Researcher: The target is a SAM-dependent methyltransferase from Ilyobacter, possibly just one domain of it, and the binder is a 113-residue nanobody.

Target sequence: MTEKEILEKTVAFLEELGKKAGNMMPGDQRKYLARYSIGSMESLRRFWKYKKKQLDDIKGGQCGRFGPKRKSSS

Starting nanobody: QVQLVESGGGLVQPGRSLRLSCAASGYILMFYNVAWYRQAPGKQRELVASISNDGSTNYADSVKGRFTISRDNGKNTVYLQMNSLKPEDTAVYYCNVPNGDYWGQGTQVTVSS

Modelled complex:
């Protein structure tokens, strides 16, 4: 499975979790999300945004012009 | 910080159309049921239309056949297409996530000749 395909499945999974949890009462919501090691809707939102950005960056055509990590000069 | 922002209101003649938008920041609308409400001067706020996170829709009888609620998850936005507008549609329109305290500031729609 490619990196793109893994990200697509991860984003889809997080979206399904959010749709199922979003309308739950807060106590039920916490219990549901805890089954997936997620502490809150805020944590889910942050994780979704992070993975969605990674996916969008791949789809946006990265021509290898991101800033590489550079060695510190000594 | 969660914000809902309504837009697309204005002054229009009877029989015309407007499309309202509800955009969210700091929140992912596709996770939630979203509803449009309206409030005319001196009246209680009333439900106009709702769309569930599974896509099911519901409408007040007064707007059935004229208004359509929809969502674009890619833009994190919910729309209210208002066709065949009547003077009685004049109100401030609000979008809301019913399960939470997330209300927008509202957008004025005025239907007048």
């Amino acid at each position: 499975m490619t990196e793109k395909e893994i990200l697509e499945k991860t984003v889809a999974f997080l979206e399904e979790l959010g749709k199922k949890a979003g309308n739950m009462m807060p106590g039920d919501q916490r219990k549901y999300l805890a089954r997936y090691s997620i502490g809150s809707m805020e944590s889910l939102r942050r994780f979704w945004k992070y993975k969605k950005k990674q996916l969008d960056d791949i789809k946006g055509g990265q021509c290898g012009r991101f800033g590489p990590k550079r060695k510190s000069s000594s | 910080q969660v914000q809902l922002v309504e837009s697309g209101g204005g002054l229009v003649q009877p029989g015309r159309s407007l499309r309202l938008s509800c955009a969210a920041s700091g929140y992912i609308l596709m996770f939630y049921n979203v509803a449009w409400y309206r409030q005319a001067p001196g009246k209680q706020r009333e439900l106009v239309a709702s769309i569930s996170n599974d896509g099911s829709t519901n409408y007040a009888d007064s707007v059935k056949g004229r208004f359509t609620i929809s969502r674009d998850n890619g833009k994190n936005t919910v729309y209210l297409q208002m066709n065949s507008l009547k003077p009685e549609d004049t109100a401030v329109y609000y979008c809301n996530v019913p399960n939470g305290d997330y209300w927008g500031q509202g957008t004025q729609v005025t239907v007048s000749s």

Where is the site?

Modeller: It spans target helix residues L14, E15, G18, K19, G22, P26, M41, E42, L44, R45 and W48, plus loop residues N23, M24 and M25. Numbering runs sequentially along each chain, without an antibody scheme. All structures and binding effects here are computed, not measured.

Researcher: Each round mutates the parent, the best nanobody so far. What does F31V in CDR1 do?

Modeller: It is expected to hurt. Valine replaces an aromatic ring with a small branched group, but neither it nor the starting design has a reliable pose, so contacts cannot explain the loss.

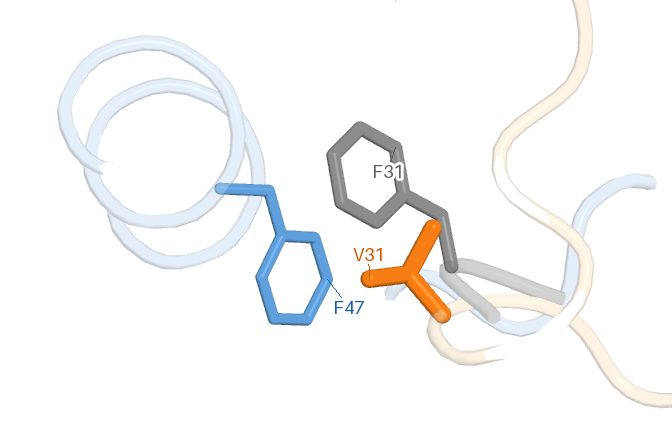
F31V near target F47, with the old binder laid onto the new pose; in close-ups the old side chain is gray, the new one orange and target residues blue. Only one of the repeated predictions is pictured each time, with dashes for its possible hydrogen bonds; some don't hold up in repeat predictions, and the text doesn't count them.

Researcher: What about F31Y and Y32N in CDR1, with N99S in CDR3?

Modeller: That design is predicted to bind worse. It adds a hydroxyl at 31, removes a ring at 32 and shortens 99. The pose stays uncertain, and no single mutation can be blamed.

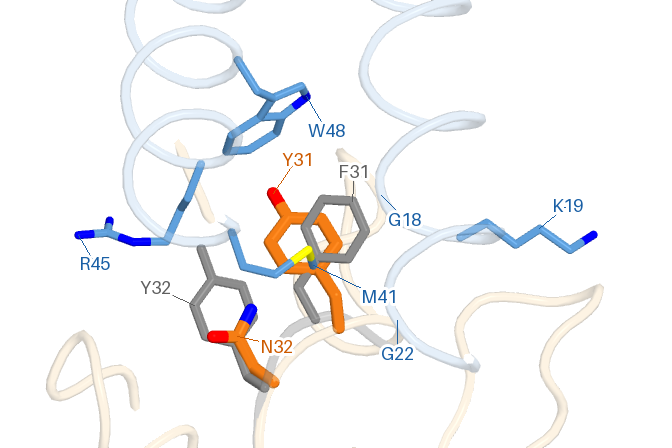
F31Y and Y32N near target G18, K19, G22 and M41, with the old binder laid onto the new pose.

Researcher: And F31Y alone?

Modeller: It is also expected to hurt. The ring survives and only gains a polar hydroxyl, but without a trustworthy pose I cannot say why that costs anything.

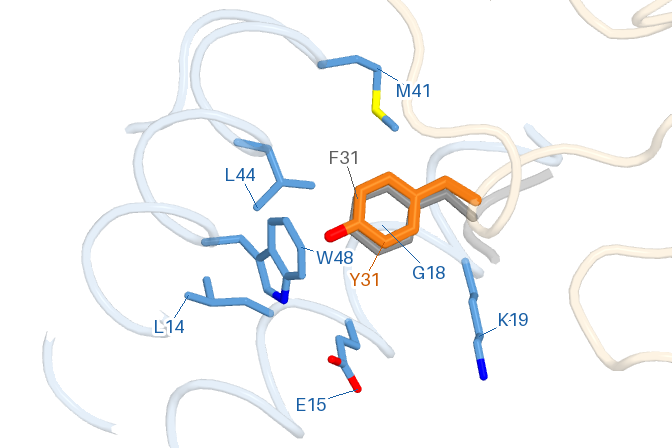
F31Y near target L14, E15, M41, L44 and W48.

Researcher: How do M30E and N33G in CDR1 fare with S52T in CDR2?

Modeller: Predicted binding is worse. They add a negative charge, remove an amide and add a methyl group, with no clear docking to separate their effects.

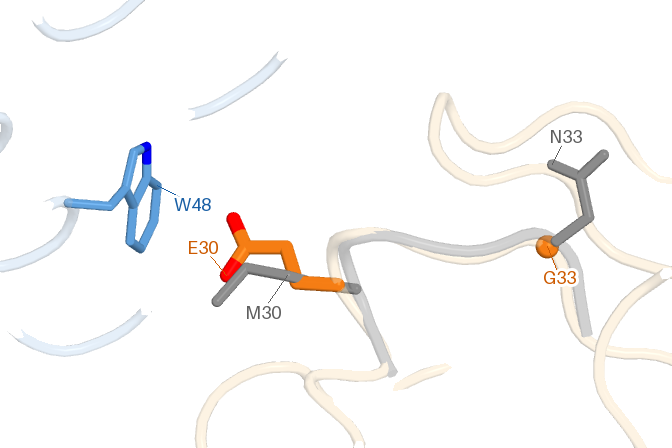
M30E and N33G near target W48, with the old binder laid onto the new pose.

Researcher: What does N33E do?

Modeller: This mutation is expected to hurt. A neutral amide becomes a longer, charged side chain that cannot donate hydrogen bonds, though its partners are unknown.

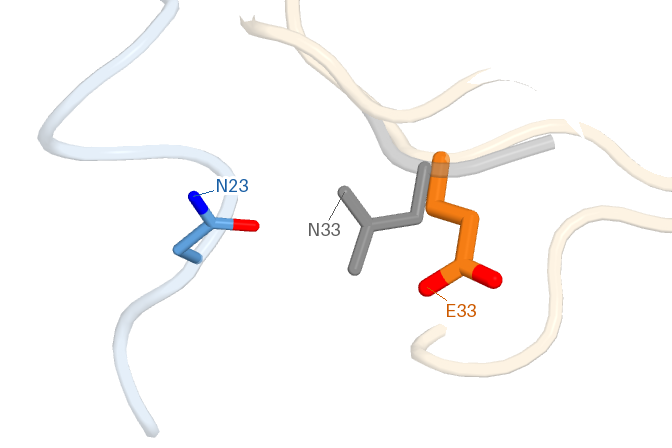
N33E near target N23.

Researcher: Suppose I28F and F31V in CDR1 come with N99D.

Modeller: The nanobody is predicted to bind worse. Moving the ring from 31 to 28 and putting an acid in CDR3 leaves its placement unresolved.

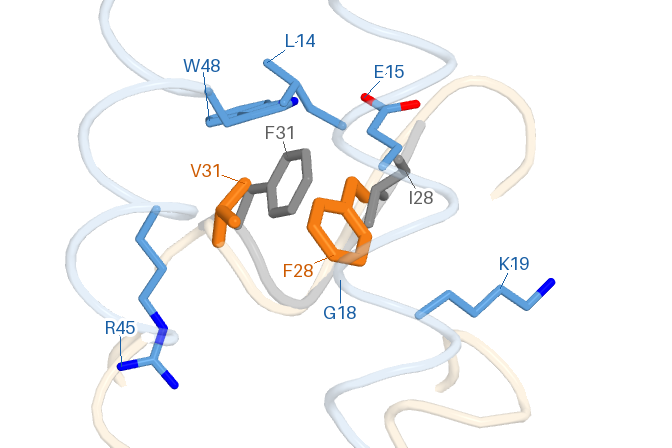
F31V and I28F near target E15, K19, R45 and W48, with the old binder laid onto the new pose.

Researcher: What about G26Y and F31H in CDR1, plus N99M?

Modeller: Together they are expected to hurt. Positions 26 and 99 grow and the ring at 31 becomes more polar, yet no dependable interface appears.

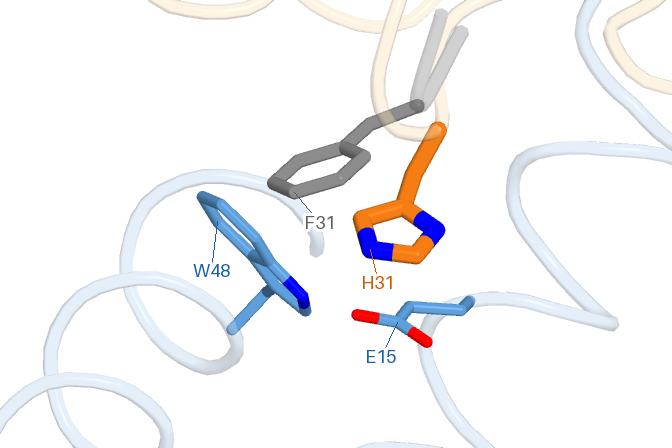
F31H near target E15 and W48, with the old binder laid onto the new pose.

Researcher: And F31T, with N53W in CDR2 and N99Y in CDR3?

Modeller: The prediction is for worse binding. CDR1 loses a ring while the other two loops each gain one. The pose is again too uncertain to assign a cause.

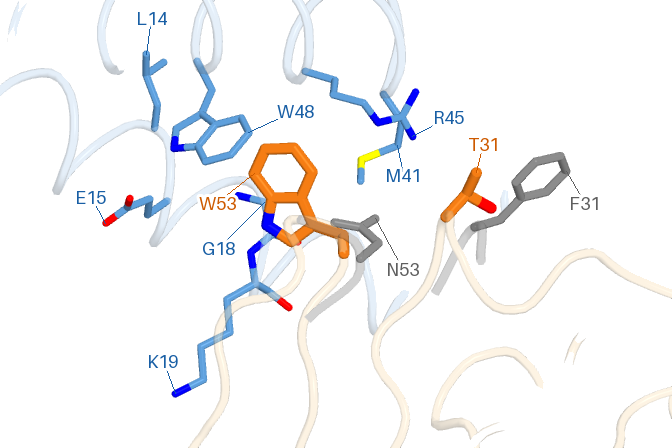
N53W and F31T near target E15, K19, M41 and W48, with the old binder laid onto the new pose.

Researcher: How about G26F, I28T and Y32D, all in CDR1?

Modeller: They are expected to hurt. Flexible glycine becomes bulky, while two large side chains become smaller and more polar. There are no reliable contacts to interpret.

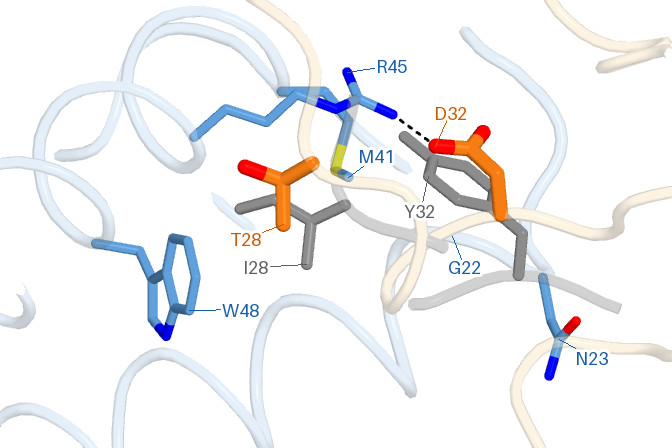
I28T and Y32D near target G22, N23, M41, R45 and W48.

Researcher: What does F31T do by itself?

Modeller: It is predicted to bind worse, still without a settled pose. Valine, tyrosine and threonine have each fallen short of phenylalanine here, which suggests a preference for a large, mostly nonpolar side chain. The starting design remains the parent.

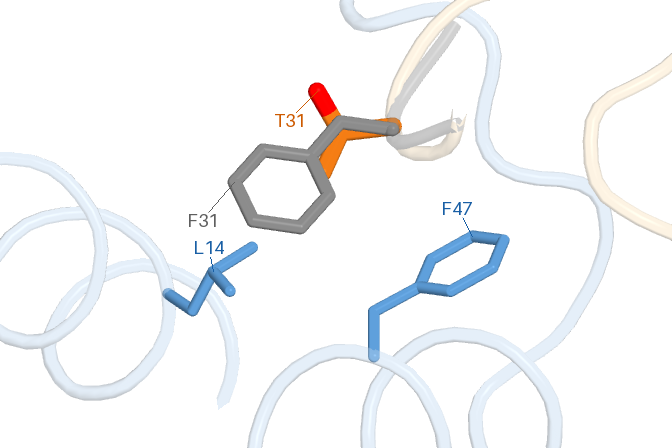
F31T near target L14 and F47, with the old binder laid onto the new pose.

Researcher: And N99Y by itself?

Modeller: It is expected to help greatly, and this design becomes the parent. With asparagine there was no credible pose; now Y99 lies against target M24, M25 and P26. Two methionines and a proline offer a nonpolar surface that plausibly suits a broad ring better than a small amide. The same mutation was in the losing design with F31T and N53W, so its benefit depends on its company.

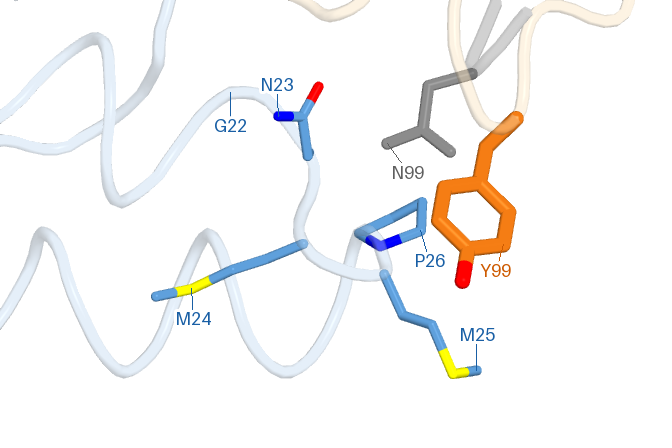
N99Y beside target N23, M24, M25 and P26.

Researcher: What happens with G100F, next door in CDR3?

Modeller: The design is predicted to bind far worse. G100 makes no lasting contact with the target, yet phenylalanine there leaves no convincing pose. Perhaps the loop needs glycine's flexibility or small size to present Y99, but the contacts do not show it.

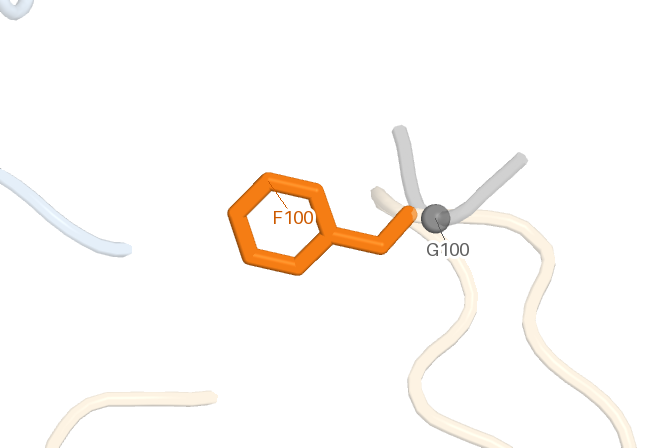
G100F, with no target residue close enough to be drawn.

Researcher: What about F31W?

Modeller: Predicted binding is about unchanged, so the parent stays. F31 rests on target E15, G18, M41, L44 and W48. Tryptophan keeps all but E15 and also reaches target K19 and R45. This largely nonpolar patch, where glycine leaves room, seems to accept either ring.

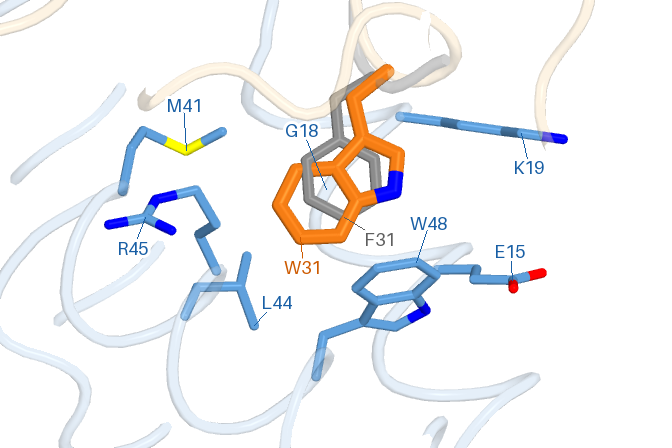
F31W among target E15, G18, K19, M41, L44, R45 and W48.

Researcher: And I28V in CDR1?

Modeller: It is expected to help, and is carried forward alongside N99Y. Isoleucine touches target R45, W48 and K49, while the shorter valine keeps only R45 and W48. It may fit more comfortably against the tryptophan ring and arginine stem, although a lost contact does not itself explain a gain.

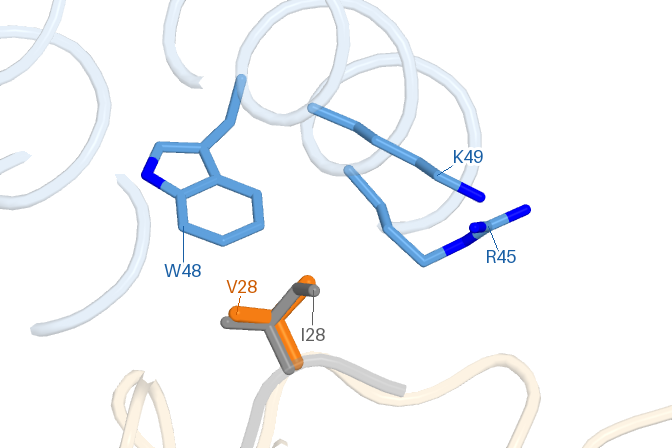
I28V beside target R45, W48 and K49.

Researcher: What does Y32M do?

Modeller: It is expected to hurt badly. Binder Y32 sits against target G22 and M41, and with methionine the pose becomes unreliable. A flat ring can lie close to a helix at a glycine, and a flexible chain probably cannot replace that fit.

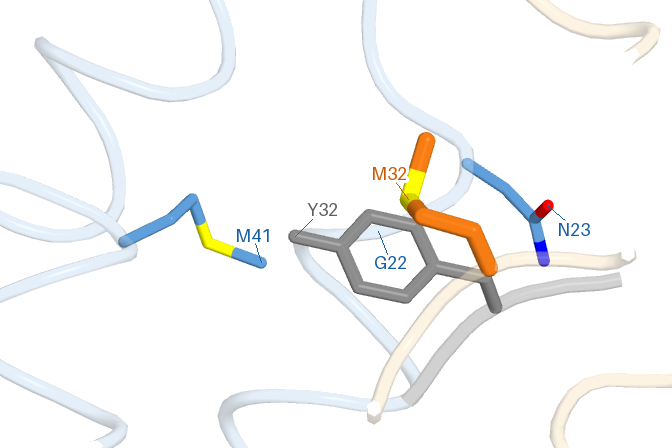
Y32M near target G22, N23 and M41.

Researcher: How does F31W fare in the parent carrying V28?

Modeller: Again, little difference is predicted, and it is not kept. As before, tryptophan trades target E15 for K19 and R45 while holding G18, M41, L44 and W48. A wider footprint need not mean stronger predicted binding.

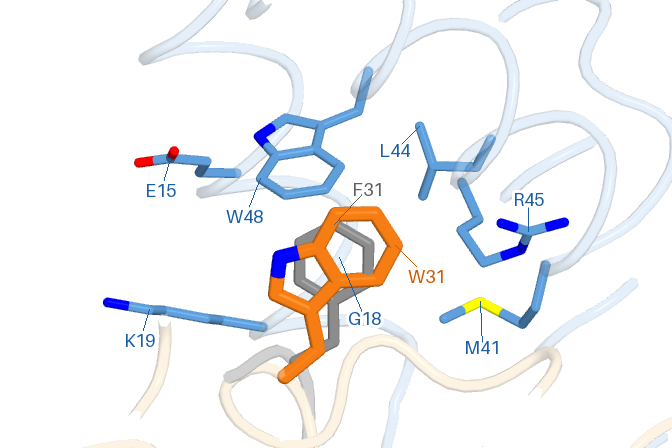
F31W among target G18, K19, M41, L44, R45 and W48.

Researcher: And G26D, M30A and F31W together?

Modeller: This design is predicted to bind better, and all three enter the parent. Binder G26 only grazes target E42 and R45, whereas D26 hydrogen-bonds to R45 through its backbone. An acid may also suit that positively charged neighborhood. M30 leans on target E15 and W48, while A30 just brushes K19. W31 keeps every partner of F31, including E15 this time, and adds K19 and R45, perhaps using room freed by alanine. F31W alone was neutral, so the gain presumably needs at least one of the others, but neither is isolated.

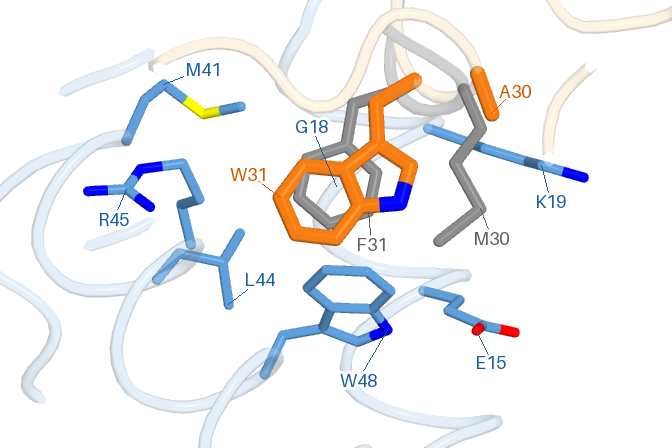
F31W and M30A among target E15, G18, K19, M41, L44, R45 and W48.

Researcher: What about N33Y?

Modeller: Far worse binding is predicted, and the parent stands. Binder N33 nestles against target N23 and hydrogen-bonds to it through both backbone and side chain. With tyrosine, no firm pose remains. The ring likely cannot reproduce that compact polar pairing, a reading consistent with the earlier loss from N33E.

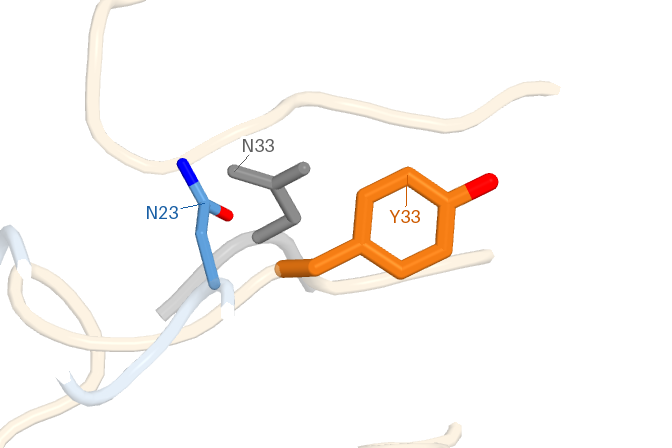
N33Y near target N23.

Researcher: Which design comes out best overall?

Modeller: The one carrying G26D, I28V, M30A, F31W and N99Y. It is predicted to bind far better than the start, and its modelled interface is confident.

Final nanobody: QVQLVESGGGLVQPGRSLRLSCAASDYVLAWYNVAWYRQAPGKQRELVASISNDGSTNYADSVKGRFTISRDNGKNTVYLQMNSLKPEDTAVYYCNVPYGDYWGQGTQVTVSS

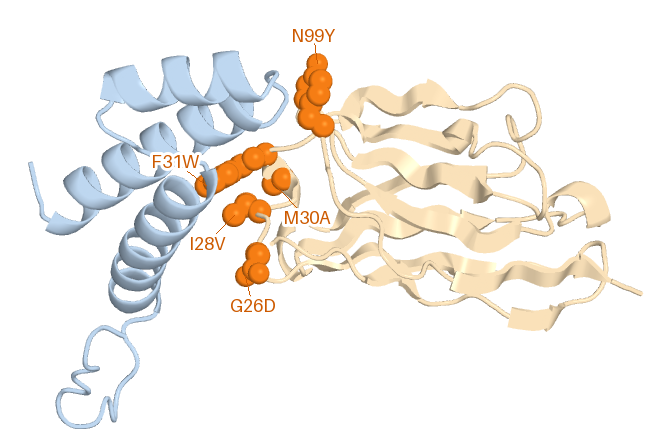
The whole final complex, with the target pale blue, the binder pale orange and side chains that differ from the start as orange spheres.

Researcher: So what does this target want from a binder?

Modeller: The predictions favor aromatic side chains at three binder positions: tyrosine at 99 on target M24, M25 and P26; tyrosine at 32 on target G22 and M41; and phenylalanine or tryptophan at 31 on the patch around target G18, M41, L44 and W48. They favor compact valine at 28 against target R45 and W48, and asparagine at 33 pairing with target N23. D26 and A30 are supported only as a package with W31.

Binder N53 also hydrogen-bonds to the backbone of target K19, and binder P98 rests on target N23, though neither is tested alone. The predictions argue against small side chains or tyrosine at 31, methionine at 32, glutamate or tyrosine at 33, and a bulky ring in place of G100.